# Minibinder substitutions against a putative pre-16S rRNA nuclease

The target is a putative pre-16S rRNA nuclease from a Myxococcales bacterium.

Target sequence: MTAPTGRVMGLDIGDRTIGIAISDPGWIIATGVTTVRRTRPADDLEALRALVEAHEITRLVVGWPLRLDGQPGEQTRKVGVLARAIREALGLPVERMDERLTTVAAERALREGGVHGRERRQVVDQVAATLILQGWLDRRQARRRRAEEDGAAG

Starting minibinder: SLEGNKTLYETLMELYVRQVKAVKYLKEKGAPQKEIDFNEKAAGKLASQLKDVGEEIERLEKELQ

Computed backbone of the complex, before any changes:
């Protein structure tokens, strides 16, 4: 496993908004940053490019909303379209984090009817992005720890 | 709803605990001050959000009494 370079950005891509989280440079902790309001695709990409530059992002992680049976659905397709556009426009790796391995889908469904106010809804979006990114970071850290144990000279 | 806000509170608390631990780790490793400041600000933001959601939970619980 190679040492981390730059930061990782986590995305919760919705129809109207994109929740944003970023990692520390050591790739240990995810922190919610902001919510991008989607308008036109070109404006969405420009907003993401600005965040990439501001936070020295070297890799993106998108929540991957597979259906419960593991097959792609309509939301999966929509996320895939934007994820491809991001990779093409920004020239950075875009990895997928299976949302079924996180609590993000359940969190979003539970909170939509019970959490009110623009500020609190933005918190929900940012929490979702944080959970996606933190899940990816935790999985990488577990794989790194296992590799270190297997390769350790003792 | 009360249930929704309690779930949000629990999630924010977990993230807050992780963030506080991360700040301690960064200080111990001598990370750049800019990184420590960013993450302390993030912990403060989570603390403020916990306070806001906690007050809403208390308000809703009083309505049920």
């Amino acid at each position: 496993m190679t040492a981390p370079t730059g930061r990782v950005m986590g995305l919760d891509i919705g129809d109207r908004t994109i929740g944003i989280a970023i990692s520390d440079p050591g790739w240990i902790i995810a922190t919610g940053v902001t919510t991008v309001r989607r308008t036109r695709p070109a404006d969405d990409l420009e907003a993401l490019r600005a965040l990439v530059e501001a936070h020295e992002i070297t890799r993106l992680v998108v929540g991957w909303p597979l259906r419960l049976d593991g097959q792609p659905g309509e939301q999966t397709r929509k996320v895939g379209v934007l994820a491809r556009a991001i990779r093409e426009a920004l020239g950075l790796p875009v990895e997928r984090m299976d949302e079924r391995l996180t609590t993000v889908a359940a969190e979003r469904a539970l909170r939509e009817g019970g959490v009110h106010g623009r500020e609190r809804r933005q918190v929900v979006d940012q929490v979702a992005a944080t959970l996606i990114l933190q899940g990816w970071l935790d999985r990488r850290q577990a794989r790194r720890r296992r590799a270190e144990e297997d390769g350790a000279a003792g | 709803s009360l249930e929704g806000n309690k779930t949000l509170y629990e999630t924010l608390m977990e993230l807050y605990v992780r963030q506080v631990k991360a700040v301690k780790y960064l200080k111990e490793k001598g990370a750049p001050q800019k990184e420590i400041d960013f993450n302390e600000k993030a912990a403060g933001k989570l603390a403020s959000q916990l306070k806001d959601v906690g007050e809403e939970i208390e308000r809703l619980e009083k309505e049920l009494q």

All structures and effects described here were computed, and none was tested by experiment.

## The face toward target I29 and T31

Round 1 made two substitutions in the binder's first helix, L to I at position 15 and Q to H at position 19. L15 had packed against target V127 and T130, and Q19 had hydrogen-bonded to target T31. The modelled interaction became stronger, and the pair entered the baseline. I15 kept the same partners, H19 retained the hydrogen bond while packing on target I29 and T31, and binder L12 gained contact with target V127. The ring may have added useful surface, but neither substitution was tested alone.

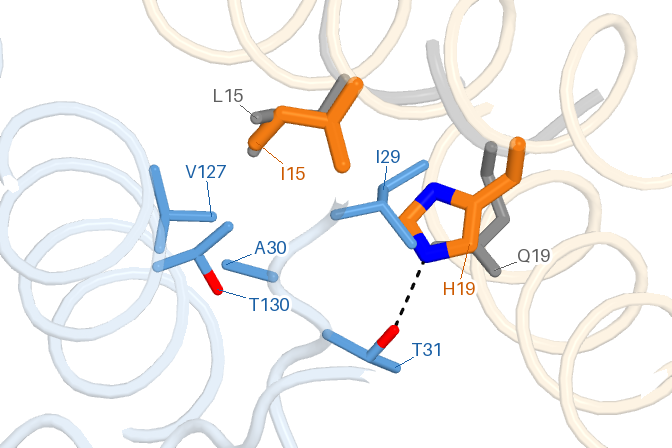
L to I at position 15 and Q to H at position 19, with old side chains in gray, new ones in orange, and target residues including I29, T31, V127 and T130 in blue. Each close-up shows one of several predicted models, with close polar atoms joined by dashes; the text goes by what most predictions agree on, which may be fewer bonds.

Round 2 combined H to F at position 19 with A to Y at position 42, in the second helix. Both old residues had touched target T31. Predicted affinity fell, and the baseline was kept. The binder adopted a different pose, with F19 against target T130 and Y42 against target V127. Loss of the hydrogen bond, added bulk or both could have displaced it.

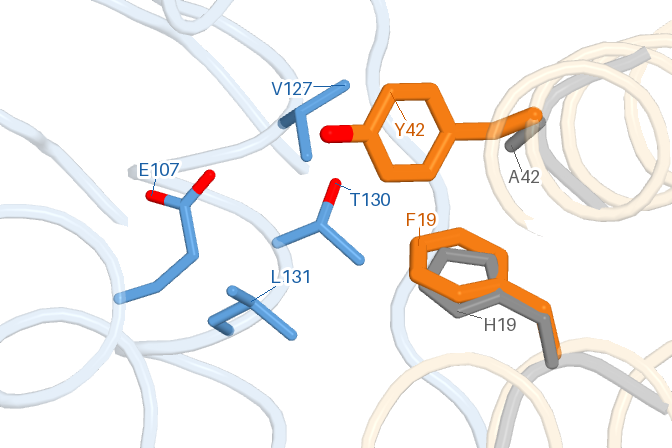
H to F at position 19 and A to Y at position 42, with the binders superimposed near target V127 and T130.

Round 3 changed A to L at position 22, where the first-helix alanine only grazed target I29. This was predicted to be harmless but offered no gain and was not retained. L22 packed on target I29, while binder H19 lost its hydrogen bond, so the effects may have cancelled.

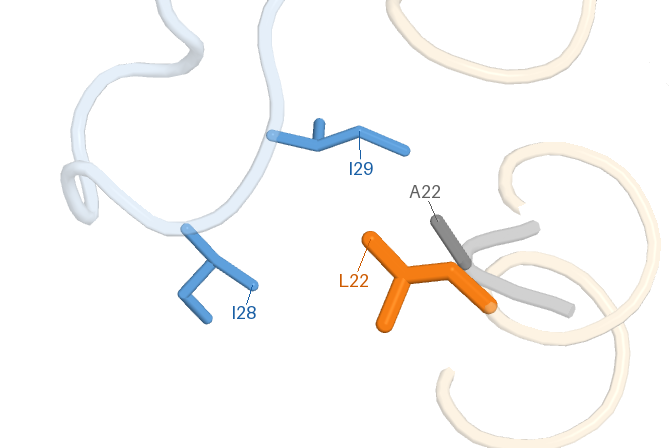
A to L at position 22, beside target I28 and I29.

## The second helix and the target's strands

In round 4, F to I at position 38 replaced a ring that rested on target I22 and T31. The calculation strongly disfavored it. I38 made only glancing contact with target R7, and the salt bridge between binder D52 and target R120 disappeared. The shorter, branched side chain probably could not cover the strand surface as the ring had.

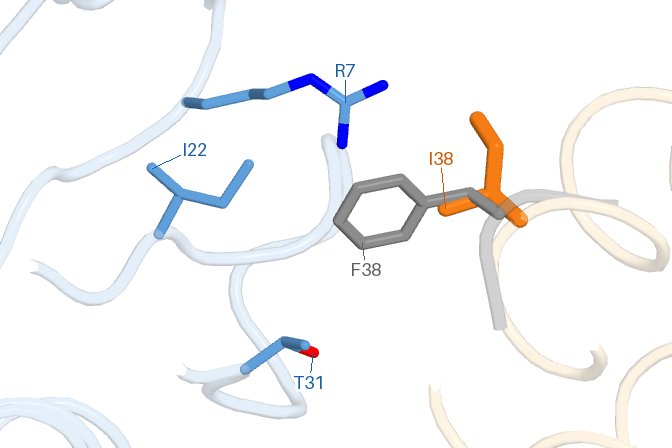
F to I at position 38, with target R7, I22 and T31.

Round 5 tested D to T at position 37, which had no consistent target contact. Predicted affinity was essentially unchanged, and D37 stayed. The threonine also found no steady partner, as expected for a position outside the interface.

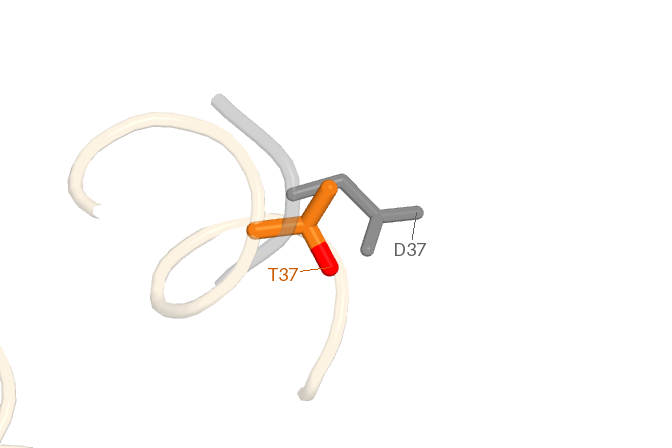
D to T at position 37, with no target residue close enough to be drawn.

Round 6 introduced A to K at position 42, where the alanine lay against target T31. The modelled interaction became much weaker. K42 still touched that residue and binder E35 gained a salt bridge to target R7, but binder K45 lost its hydrogen bond to target Q126. A long, charged side chain may have been hard to accommodate so near the strand.

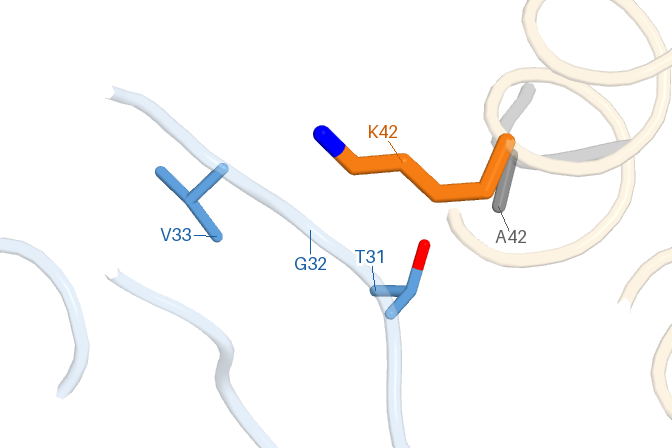
A to K at position 42, facing target T31, G32 and V33.

Round 7 replaced the same alanine on target T31, this time with A to M at position 42. Predicted affinity fell, though less steeply. M42 packed on target T31 and the E35 salt bridge appeared again, but binder F38 lost contact with that threonine. All three larger residues tried here occurred in disfavored designs, suggesting limited room, so A42 remained.

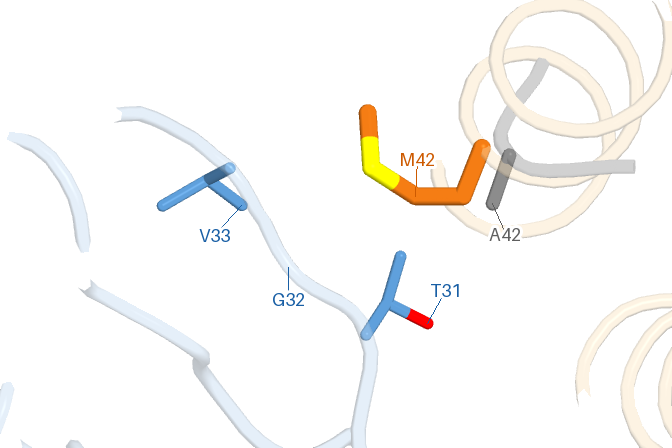
A to M at position 42, facing target T31, G32 and V33.

## Polar contacts along the target's Q126 to D138 helix

Round 8 made the substitution R to Y at position 18. This first-helix arginine had packed on target Q134 and formed a salt bridge with target D138. The change was predicted to be very harmful. No reliable pose emerged, leaving the new contacts unknown, but a neutral tyrosine could not have supplied the charge pairing.

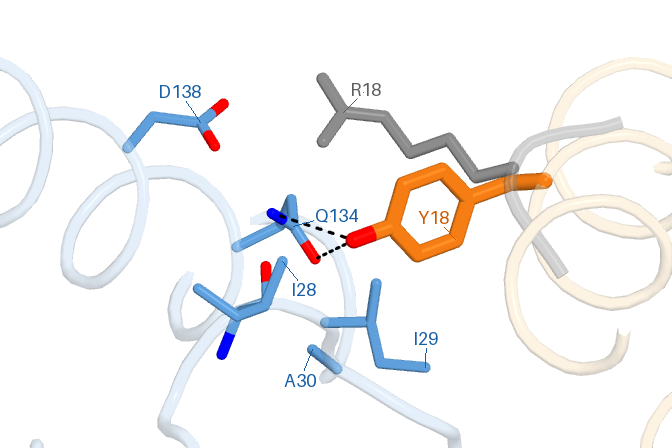
R to Y at position 18, with target I29, Q134 and D138.

Round 9 examined K to Y at position 45, in the second helix. The lysine had hydrogen-bonded to target Q126 and the backbone of target G32 and V33. Predicted affinity dropped sharply, and K45 was kept. Y45 held no steady contact, and binder T11, L12 and H19 each lost an interaction. A flexible chain ending in an amino group apparently suited this polar site better than a rigid ring.

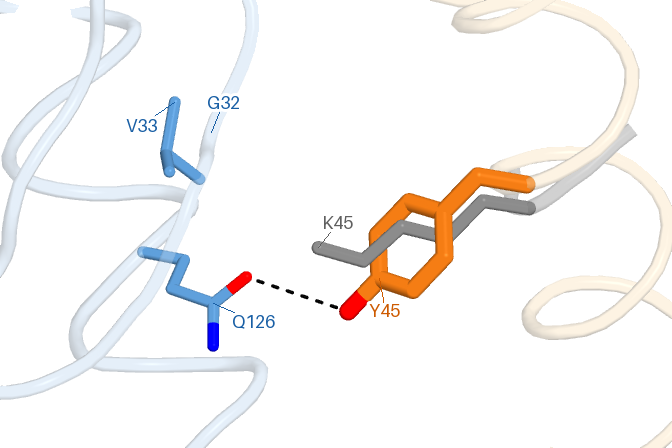
K to Y at position 45, with target G32, V33 and Q126.

Round 10 returned to the arginine that engaged target Q134 and D138, with R to H at position 18. This too was strongly disfavored by the calculation, and R18 stayed. H18 packed on target I29 instead, while binder T11, I15 and H19 lost contacts. Both replacements were consistent with a need for arginine's reach and positive charge.

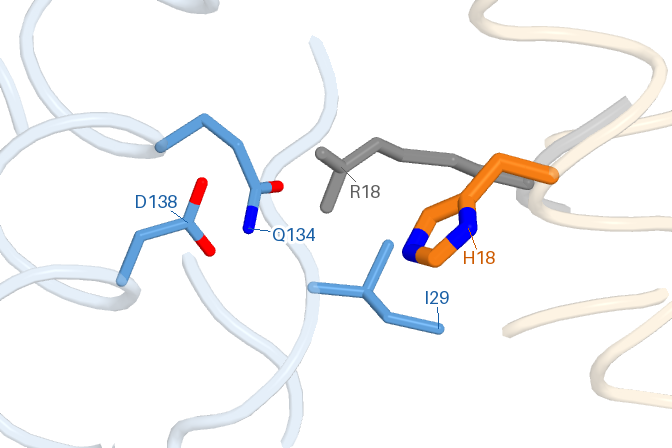
R to H at position 18, with target I29, Q134 and D138.

## The first helix and the flanks of the interface

Round 11 paired S to Y at position 1 with I to T at position 15. The terminal S1 had made a backbone-to-backbone hydrogen bond with target G114, and I15 had packed on target V127 and T130. The modelled interaction weakened greatly, and both were discarded. The pose was too uncertain to interpret. Reduced hydrophobic surface at position 15 was a plausible cause, although the terminal change could have contributed.

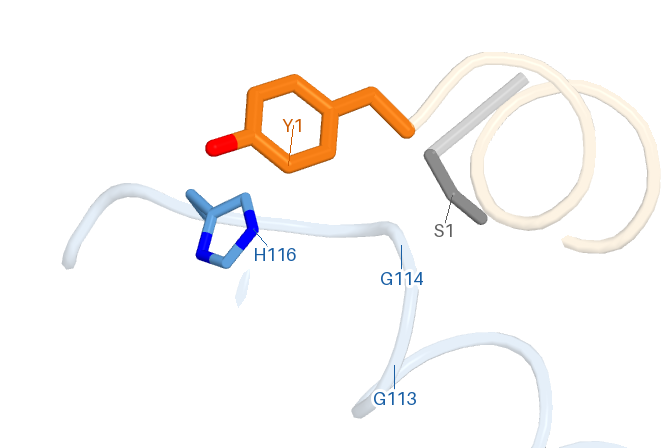
S to Y at position 1, near target G113, G114 and H116.

In round 12, T to D at position 11 altered a first-helix residue that packed on target L131. The calculation favored it, and D11 joined the baseline. The aspartate formed a salt bridge with target R111 and touched target V127, despite lying near the like charge of target E107. Binder E3 and T7 gained packing on target L110 and E107, respectively, and the hydrogen bond from binder H19 moved to the backbone of target A30. The gain may have reflected this broader adjustment as much as the salt bridge.

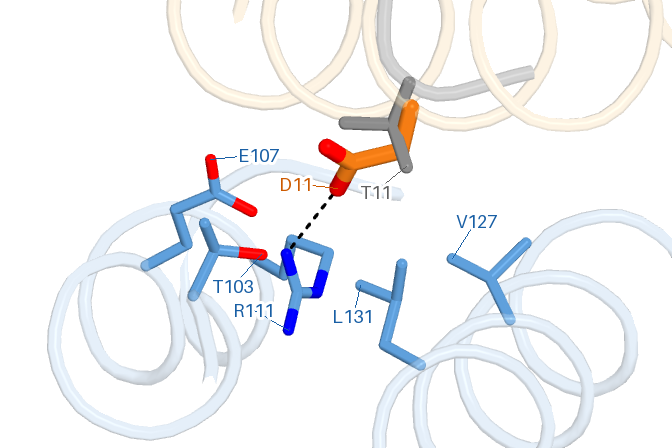
T to D at position 11, among target E107, R111, V127 and L131.

Round 13 tried I to E at position 15, the residue lying on target V127 and T130. A large fall in predicted affinity followed, and I15 was retained. The binder could not be placed reliably. Burying a carboxylate against a largely nonpolar patch is costly, which would also fit the result with polar threonine in round 11.

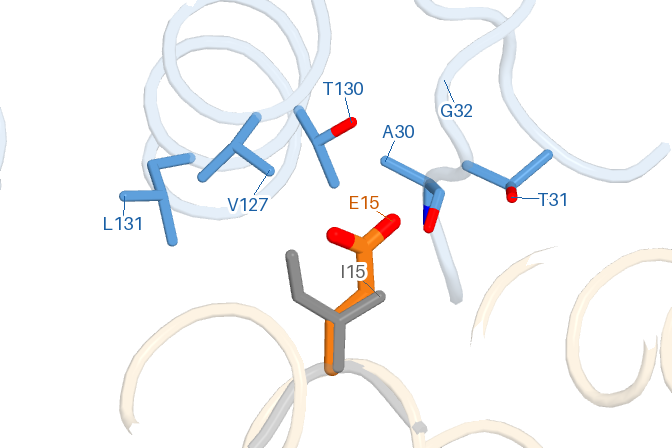
I to E at position 15, superimposed on the baseline pose near target V127, T130 and L131.

Round 14 combined S to G at position 1 with E to P at position 56. S1 had bonded to the backbone of target G114, while second-helix E56 had packed and formed a salt bridge with target R120. The pair was predicted to be very harmful and was dropped. The pose changed, and neither new residue kept a steady contact. Proline removed a charge and may have distorted the helix, but its effect could not be separated from that of glycine.

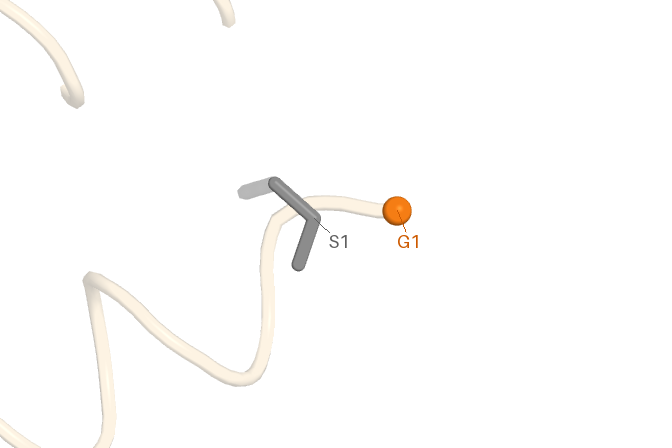
S to G at position 1, with the binders superimposed and no target residue close enough to be drawn.

## The target's D24 to I29 loop

Round 15 introduced A to F at position 22, where alanine made only marginal contact with target I29. Predicted affinity rose, and F22 was carried forward. The ring packed on target D24, I28 and I29, binder E35 gained contact with target P25, and binder H19 again hydrogen-bonded to target T31. Phenylalanine probably helped by spanning more of the loop than leucine, which had reached only I29.

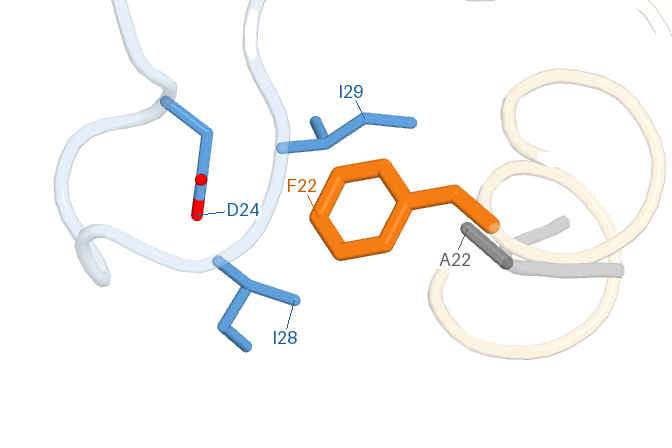
A to F at position 22, against target D24, I28 and I29.

## The face toward target E107 and V127

Round 16 made the substitutions D to T at position 11 and E to M at position 14. In this baseline, D11 packed on target V127 and L131 near E107, without the earlier salt bridge, and E14 had no steady partner. The modelled interaction was about as strong as before, so the baseline stood. T11 kept the packing, M14 brushed target L131, and binder E3, T7 and L8 each lost a contact. Aspartate therefore did not appear essential, although M14 may have masked a difference.

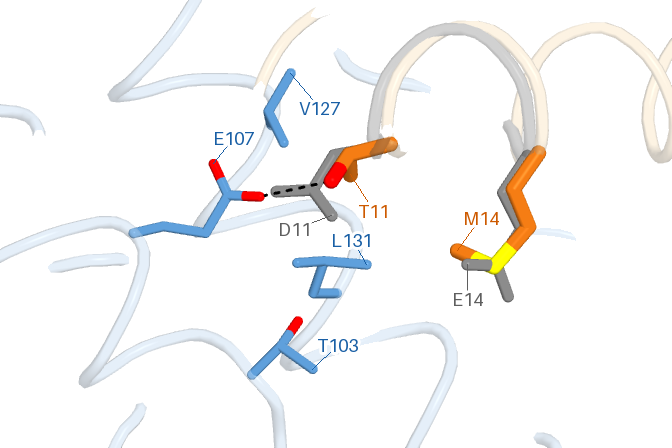
D to T at position 11 and E to M at position 14, near target E107, V127 and L131.

Round 17 joined L to Y at position 8 with D to W at position 52. L8 had packed on target V115, V124 and V127, and second-helix D52 had formed a salt bridge with target R120. The calculation disfavored the pair, and it was not kept. Y8 touched target E107, L110, V124 and V127, and W52 lay on target V115 and R120. Binder T7 and D11 found new partners, but the salt bridge and the bond from binder S1 to target G114 were lost. The added aromatic surface apparently did not compensate, and neither substitution could be singled out.

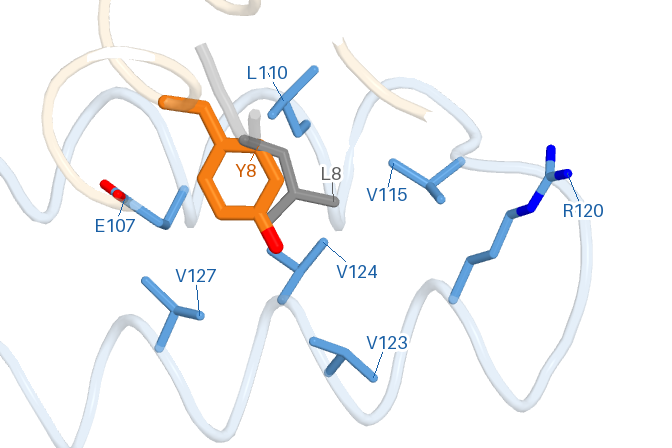
L to Y at position 8, among target E107, L110, V115, V124 and V127.

Round 18 tested T to A at position 7, which rested against target E107. Predicted affinity held level, and T7 stayed. A7 preserved the contact, although binder E3 no longer packed on target L110. The threonine hydroxyl seemed to contribute little.

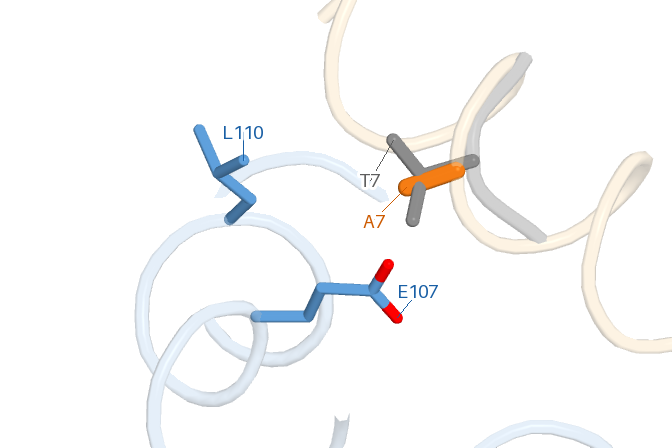
T to A at position 7, near target E107 and L110.

## The resulting interface

The best design came from round 15 and carried D11, I15, H19 and F22. Its interface was modelled with confidence, and its predicted affinity was far above that of the starting binder.

Final sequence: SLEGNKTLYEDLMEIYVRHVKFVKYLKEKGAPQKEIDFNEKAAGKLASQLKDVGEEIERLEKELQ

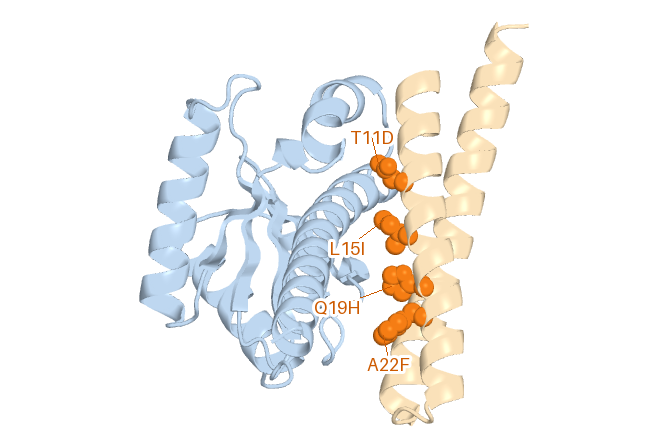
The final complex, with the target in pale blue, the binder in pale orange and the side chains that differ from the start as orange spheres.

The predictions favored hydrophobic packing on the target's V127 region, supplied by binder L8, L12 and especially I15. They also favored aromatic rings at binder position 22, over the target's I28 and I29, and position 38, over its I22 and T31. Histidine at position 19 offered both packing and a hydrogen bond to target T31, while neighboring position 42 did best as a small alanine.

Among polar contacts, the calculations most clearly favored binder R18 opposite target D138 and binder K45 beside target Q126. Acidic residues at binder positions 52 and 56 suited target R120, though both were changed only in pairs. Aspartate at position 11 was predicted to be helpful when introduced but appeared replaceable, and positions 7 and 37 tolerated the substitutions tried. The predictions argued against polar or charged residues at position 15, bulk at 42, a shorter branched side chain at 38, and rings in place of the long basic side chains at 18 and 45.